Antibody variants against pyruvate carboxylase subunit B

The target is pyruvate carboxylase subunit B from Euryarchaeota: MNEFKIKVDGKEHQIKLKKVADGEYQVFYDEFIYEVSILKKVQKKKDDSQYRKENDIVYVDSLIGGIVLKLTKKSGERVVKGDPIMTLIAMKMETEIHAPEAGVLSRIPVYEGMIVEKGELLFVIDTK

The starting antibody Fv, numbered sequentially along each chain: VH: EVQLVESGGGLVQPGRSLRLSCAASGFTFSDFHMNWVRQAPGKGLEWVSGISKDGRSTSYADSVQGRFTISRDNGKNSLYLQMNSLRAEDTALYFCAKEGAGKGDENSSAVWGQGTMVTVSS VL: QSELTQPRSVSGSPGQSVTISCTGSSSDVGKKMVVHWYQQHPGKAPKLLISGNDDRASGVPDRFSGSKSGNTASLTISGLQAEDEADYYCQSNDLSKKAWVFGTGTDVTVL

Modelled complex:
Amino acid sequence: MNEFKIKVDGKEHQIKLKKVADGEYQVFYDEFIYEVSILKKVQKKKDDSQYRKENDIVYVDSLIGGIVLKLTKKSGERVVKGDPIMTLIAMKMETEIHAPEAGVLSRIPVYEGMIVEKGELLFVIDTK
Amino acid sequence: EVQLVESGGGLVQPGRSLRLSCAASGFTFSDFHMNWVRQAPGKGLEWVSGISKDGRSTSYADSVQGRFTISRDNGKNSLYLQMNSLRAEDTALYFCAKEGAGKGDENSSAVWGQGTMVTVSS
Amino acid sequence: QSELTQPRSVSGSPGQSVTISCTGSSSDVGKKMVVHWYQQHPGKAPKLLISGNDDRASGVPDRFSGSKSGNTASLTISGLQAEDEADYYCQSNDLSKKAWVFGTGTDVTVL
């Protein structure tokens, strides 16, 4: 746990910082503990997609705007983790988007040639 | 079945305004990007405007930029085109078009309505 | 800049094959474009035939086929039939303008 002096609105404050997980910290100030997460732009340890899971359903969103260059799977197809699902082209680069988990592709709400926006839903996997 | 029904066309004088509507049914409207495409009599297809599924991204052909406004109301399953400062060259059949989705999905094909005619004449 | 050029017309006798070309601008962008094909009968709305360069839409006869090589997409109608007499349009997308781009259109006549 490290001590720091920080300046907020021209006033100096002394805090203690404890790392509790990657990108997650506890800030000790006076008699209070604040749970803080570092909100940064998405790092490149994942492909150009991110996903969320709700009740065994995985939703995969695009991290970039671009064009769907190729779809390598169709709706209803079973996939395993790491299977290529589609290729996007953006910023003069092609990128493959992969299945983050095994299951059945229940939806692919994009088509080859479609212009996709950052945050657009690319596909859905039913993992049960 | 997917249906797109355009309305609001008619005869108007140059410089006037007209608002087109497209009523959508048979699919989840808010899941799809939408476009307006027009065709002047005896001419080819000309893309006019597009809008993203959430309504936040819009685009326009150079010929209509600044005069036309695309919008959608996902609560009413409706697409709109507000056409201001109409010109004779805007005379065309105006189609509402749903974009597609991946193969195997329900409603994966692009679908067009039958169009509504706009005539701009003195 | 994204302009798609098609021949104005093609013709063939019943049972023959005809091919319609759709040529984009010569560049790395043209090689990576994705082309769709529509059929339009007189007084009717366009109907999707081919998506993604070569994927037939549901209900489209297998005598319609699409291909793409480099900067040129092609629609081939094998075993030409009277009902194939129509206008045909290719279409692609322009990412920089977030726009659809239609080809100039081709009138197919069955002799």

All structures and binding outcomes here are computed predictions, and none comes from an experiment.

What does heavy-chain E99V + light-chain V34S do? Predicted affinity falls sharply, so the start remains the working design. Heavy-chain Glu99 hydrogen-bonds to and rests against target Tyr111, while light-chain Val34 lies against target Leu69, Glu112 and Gly113. Valine cannot make that hydrogen bond, and serine offers less nonpolar surface. Either could matter, but the variant cannot be placed reliably on the target.

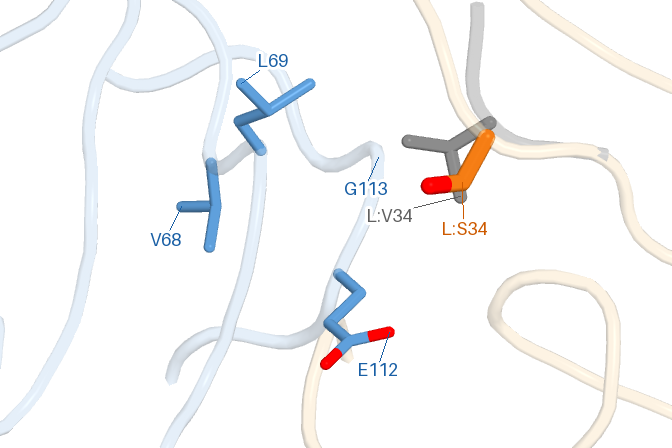
Light-chain V34S is overlaid on the earlier pose, with the old side chain gray, the new one orange, and target Val68, Leu69, Glu112 and Gly113 blue. Dashes in these pictures mark polar contacts in a single prediction; the text counts only contacts that most of the models share.

How does heavy-chain G104I + light-chain K98I fare? It is expected to be a much weaker binder and is dropped. Isoleucine cannot replace the salt bridge from light-chain Lys98 to target Glu117, and it may strain the loop where heavy-chain Gly104 grazes target Ser75. With no dependable model of this complex, both explanations are tentative.

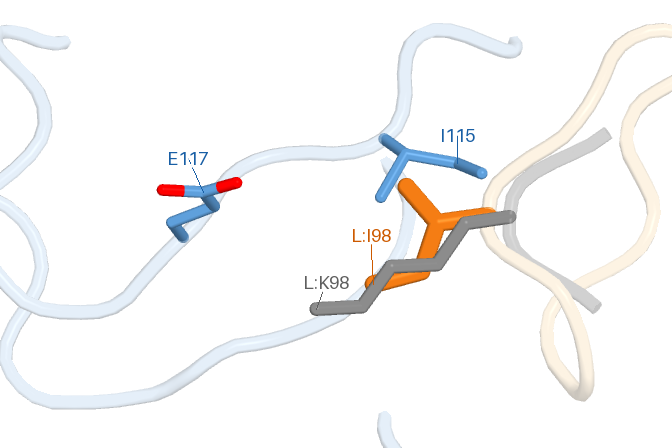
Light-chain K98I is shown with target Ile115 and Glu117.

What about light-chain K31D+A57E? The pair is expected to enhance affinity and enters the working design. Neither position touches the target steadily, before or after. Elsewhere, light-chain Val29 now meets target Ile89, light-chain Asp28 forms a backbone hydrogen bond with target Lys92, and heavy-chain Lys103 leans on target Lys74. The added negative charge may act indirectly, and neither mutation can be credited alone.

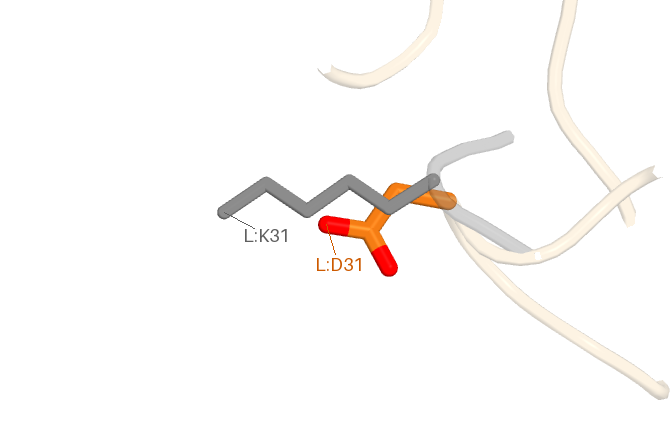
Light-chain K31D is shown with no target residue near enough to draw.

What happens with heavy-chain G102F? It is expected to hurt badly, and glycine stays. Gly102, in heavy-chain CDR3, makes backbone hydrogen bonds with target Ile108 and Val110. Phenylalanine trades these for packing against target Ile108 and Pro109, while heavy-chain Lys103 and Asp105 also lose hydrogen bonds to the target backbone. Glycine probably lets the loop approach more closely than a bulky ring allows.

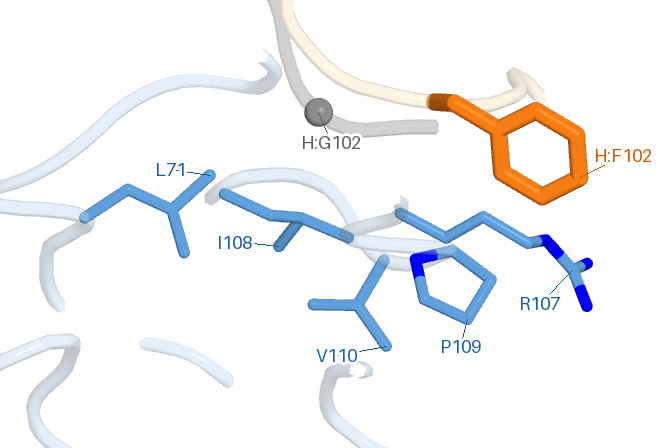
Heavy-chain G102F is shown with target Leu71, Arg107, Ile108, Pro109 and Val110.

How does heavy-chain D105E compare? Predicted affinity rises, and the mutation is kept. Like aspartate, glutamate hydrogen-bonds to target Ser75 and the Ile108 backbone and fits against both residues and Arg107. Its longer side chain also forms a salt bridge with target Arg107, a plausible source of the gain, even though light-chain Asp55 now sits near the similarly charged target Glu112.

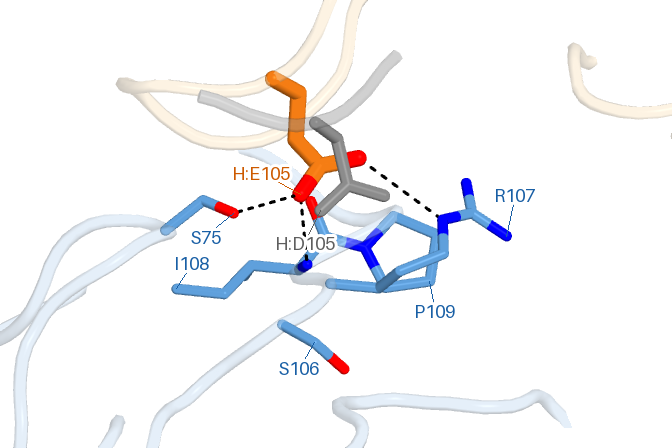
Heavy-chain D105E is shown with target Ser75, Ser106, Arg107, Ile108 and Pro109.

What comes of heavy-chain S57T? Predicted affinity is about the same, so serine stays. A hydrogen bond to target Glu117 gives way to packing against the same residue. Threonine's extra methyl group may make up for the lost bond.

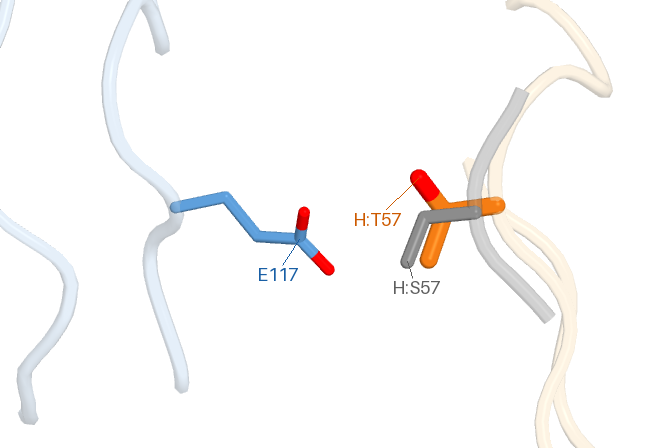
Heavy-chain S57T is shown with target Glu117.

What is the effect of light-chain D28E? It is expected neither to help nor to hurt and is not kept. In the working design, Asp28 now only brushes target Met91 and Lys92, whereas Glu28 forms backbone hydrogen bonds with both. Those bonds do not use the longer side chain, which may be why it brings no advantage.

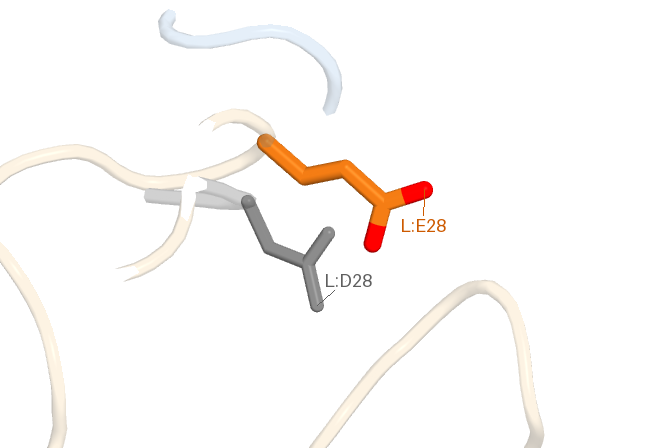
Light-chain D28E is shown with no target residue in drawing range.

And light-chain S26R? Predicted affinity holds steady, and the working design is unchanged. Neither serine nor arginine makes lasting contact with the target, so the new charge appears to have no partner.

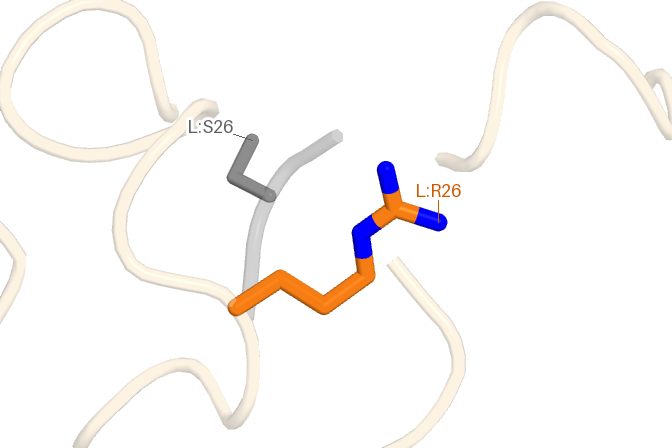
Light-chain S26R is shown with the old binder overlaid on the new pose and no target residue near enough to draw.

How does light-chain V34G turn out? It is expected to reduce affinity greatly, and valine is retained. Valine nestles against target Leu69, Glu112 and Gly113, but glycine only skims Ile67 and Gly113. Light-chain His36 gains contacts with target Gly113, yet light-chain Val29 leaves target Ile89 and light-chain Asp54 nears the negative target Glu112. Lost nonpolar packing is the likely cost, and may also have affected the earlier variant containing V34S.

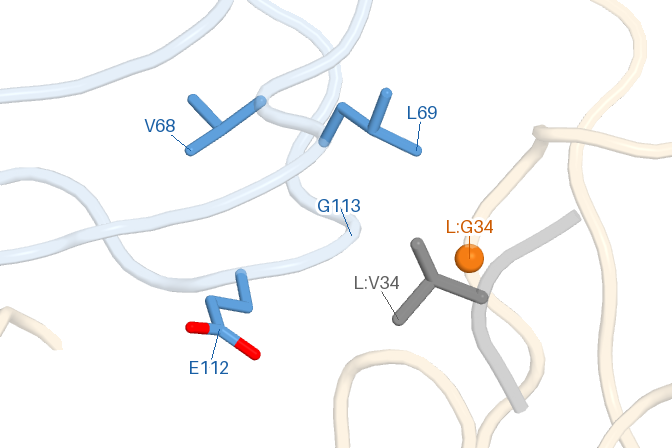
Light-chain V34G is shown with target Val68, Leu69, Glu112 and Gly113.

What does heavy-chain D31R do? Predicted affinity hardly moves, and aspartate stays. Asp31 forms a salt bridge with target Arg107 in the starting design but scarcely reaches it in the working design. Arginine puts two positive charges close together, apparently tolerated because this contact is already marginal.

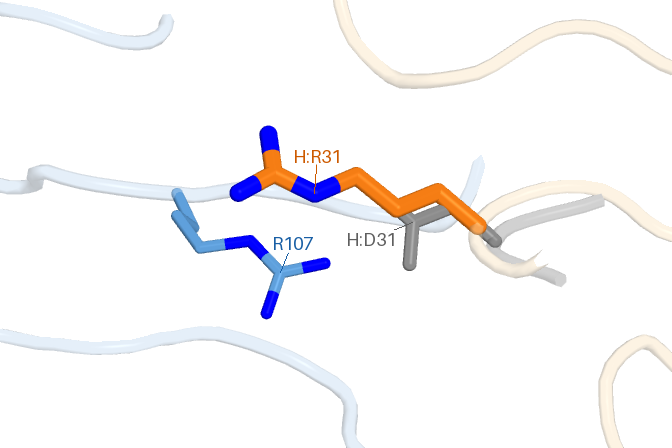
Heavy-chain D31R is shown with target Arg107.

What happens with heavy-chain K103Q+E105V? This variant is expected to be a far weaker binder and is set aside. Where Lys103 has a backbone hydrogen bond with target Ser75, Gln103 engages target Lys74, Ser75 and Ile108. Val105, however, gives up glutamate's hydrogen bonds and salt bridge and rests only on target Pro109. Heavy-chain Ala101 loses its hold on that proline, and heavy-chain Gly102 loses its backbone bonds. The loop seems to settle less favorably, though the two mutations' effects cannot be separated.

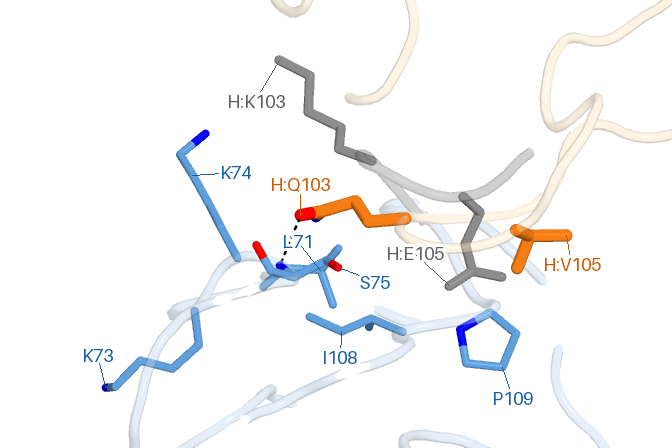
Heavy-chain K103Q+E105V is shown with target Lys74, Ser75, Ile108 and Pro109, the old binder overlaid on the new pose.

What about heavy-chain K103R? It is expected to leave affinity essentially unchanged, so lysine stays. Both residues make the same backbone hydrogen bond with target Ser75, which suggests that either long, positive side chain serves.

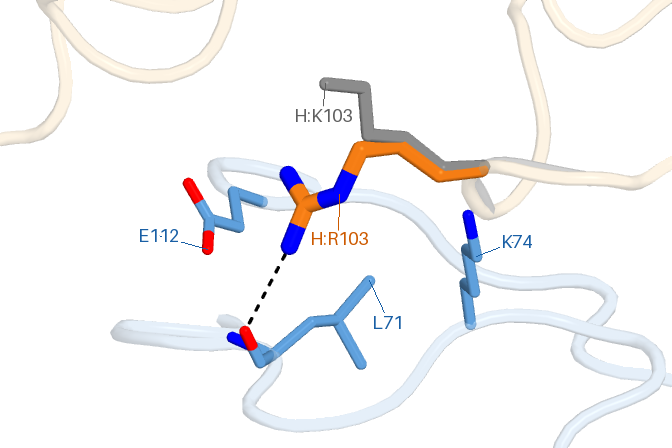
Heavy-chain K103R is shown with target Leu71, Lys74 and Glu112.

How does light-chain K98R fare? The variant is expected to be about as strong a binder and is not adopted. Arginine loses lysine's packing against target Glu117 but preserves the salt bridge, so charge probably matters more here than exact shape.

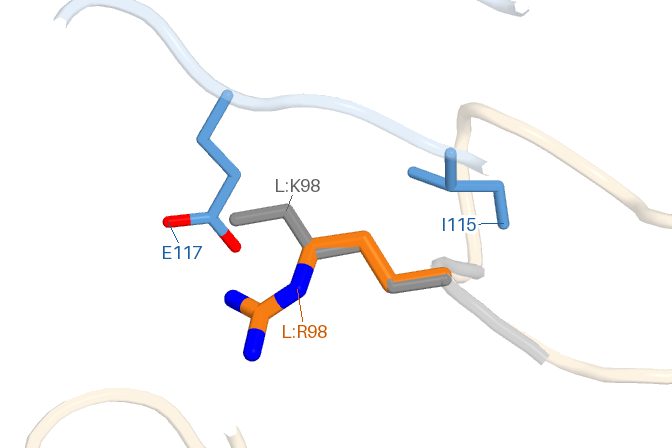
Light-chain K98R is shown with target Ile115 and Glu117.

What comes of heavy-chain E105Y + light-chain H36W? Predicted affinity falls steeply, and neither mutation is kept. Tyrosine lies against target Arg107 and Pro109 without glutamate's polar bonds, while tryptophan touches target Tyr111 as histidine does. Heavy-chain Lys103 loses its bond to target Ser75, and light-chain Lys32 and Val34 part from target Ile89 and Leu69, respectively. Either larger side chain could be disturbing the fit.

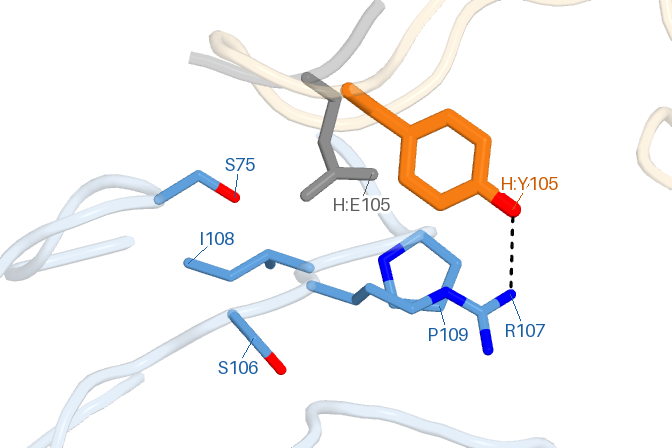
Heavy-chain E105Y is shown with target Ser75, Ser106, Arg107, Ile108 and Pro109.

What is the effect of heavy-chain S52K? It is expected to help and joins the working design. Serine has no consistent contact with the target. Lysine reaches along target Glu117, hydrogen-bonds to the Ile115 backbone and forms a salt bridge with Glu120. Its length and positive tip appear well suited to this acidic patch.

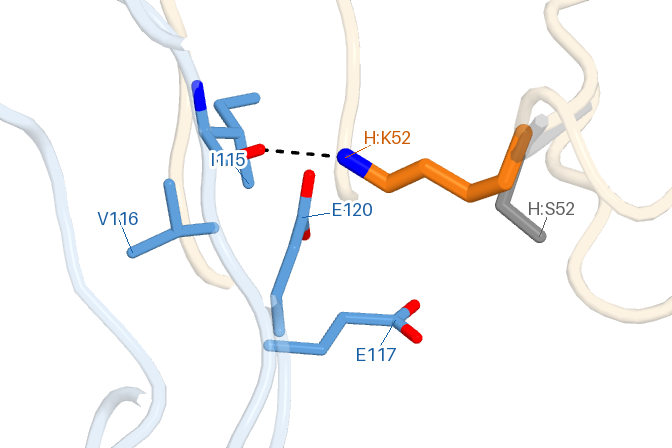
Heavy-chain S52K is shown with target Ile115, Val116, Glu117 and Glu120.

How does heavy-chain G104T + light-chain L95I compare? The pair is expected to reduce affinity substantially and is discarded. Threonine, like glycine, makes only glancing contact, but neighboring heavy-chain Lys103 loses its backbone bond to target Ser75. Isoleucine keeps leucine's contacts with target Gly66 and Ile67 but misses Ala90. Both new side chains branch close to the backbone, which could distort the loop or the packing.

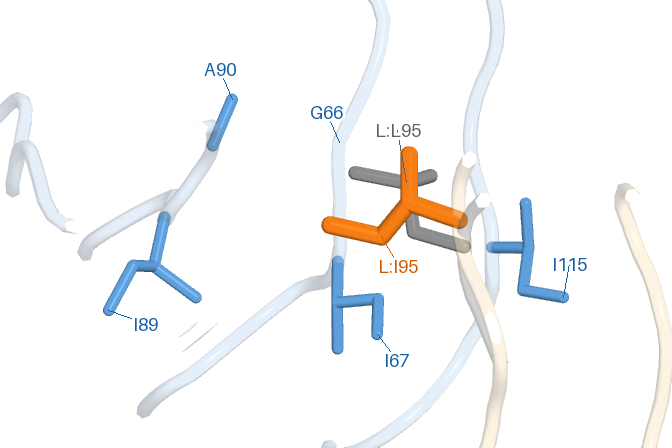
Light-chain L95I is shown with target Gly66, Ile67, Ile89, Ala90 and Ile115.

What does heavy-chain E105H + light-chain L95S do? It is expected to hurt considerably, so the working design stands. Histidine still touches target Arg107 and Ile108 but lacks glutamate's hydrogen bonds. Serine retains only target Ile67 among leucine's partners, and light-chain Val29 slips off target Ile89. Lost polar bonds and lost nonpolar packing may both contribute.

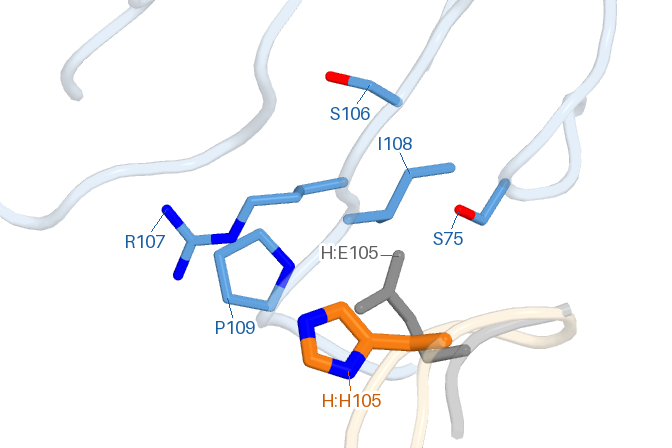
Heavy-chain E105H is shown with target Ser75, Ser106, Arg107, Ile108 and Pro109.

The best design overall carries heavy-chain S52K+D105E and light-chain K31D+A57E. Its interface is modelled with confidence, and it is expected to be a much stronger binder than the start.

Its sequence: VH: EVQLVESGGGLVQPGRSLRLSCAASGFTFSDFHMNWVRQAPGKGLEWVSGIKKDGRSTSYADSVQGRFTISRDNGKNSLYLQMNSLRAEDTALYFCAKEGAGKGEENSSAVWGQGTMVTVSS VL: QSELTQPRSVSGSPGQSVTISCTGSSSDVGDKMVVHWYQQHPGKAPKLLISGNDDRESGVPDRFSGSKSGNTASLTISGLQAEDEADYYCQSNDLSKKAWVFGTGTDVTVL

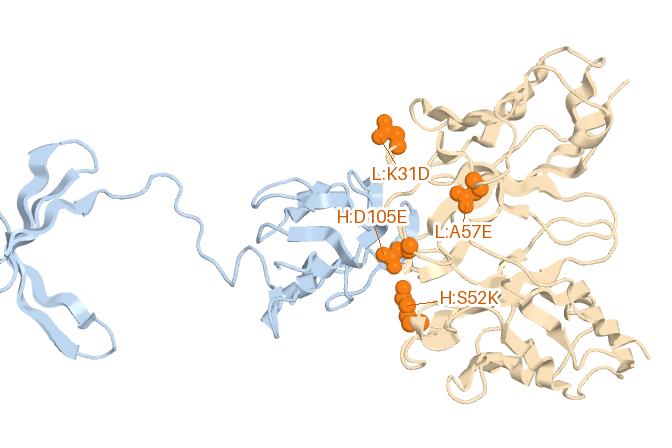
The final complex is shown with the target pale blue, the binder pale orange, and side chains that differ from the start as orange spheres.

What does this target want from a binder? The predictions favor a heavy-chain CDR3 that bonds backbone to backbone with target Ser75, Ile108 and Val110, with glycine at 102 and lysine or arginine at 103. Heavy-chain 105 does best as glutamate, whose hydrogen bonds persist in the final model although its salt bridge does not. Target Glu120 and Glu117 favor positive partners: lysine at heavy-chain 52, and lysine or arginine at light-chain 98. Light-chain Val34 supplies nonpolar packing, and the acidic pair at light-chain 31 and 57 is favored without direct contact.

The predictions also favor keeping heavy-chain Glu99 against target Tyr111, heavy-chain Gly104 in the loop, and light-chain Leu95 against target Gly66, Ile67 and Ala90, though these are altered only in double mutants. They argue most directly against bulk at heavy-chain 102 and removing the side chain at light-chain 34. With the same caution about paired mutations, they also disfavor losing the acid at heavy-chain 105 or the positive charge at light-chain 98.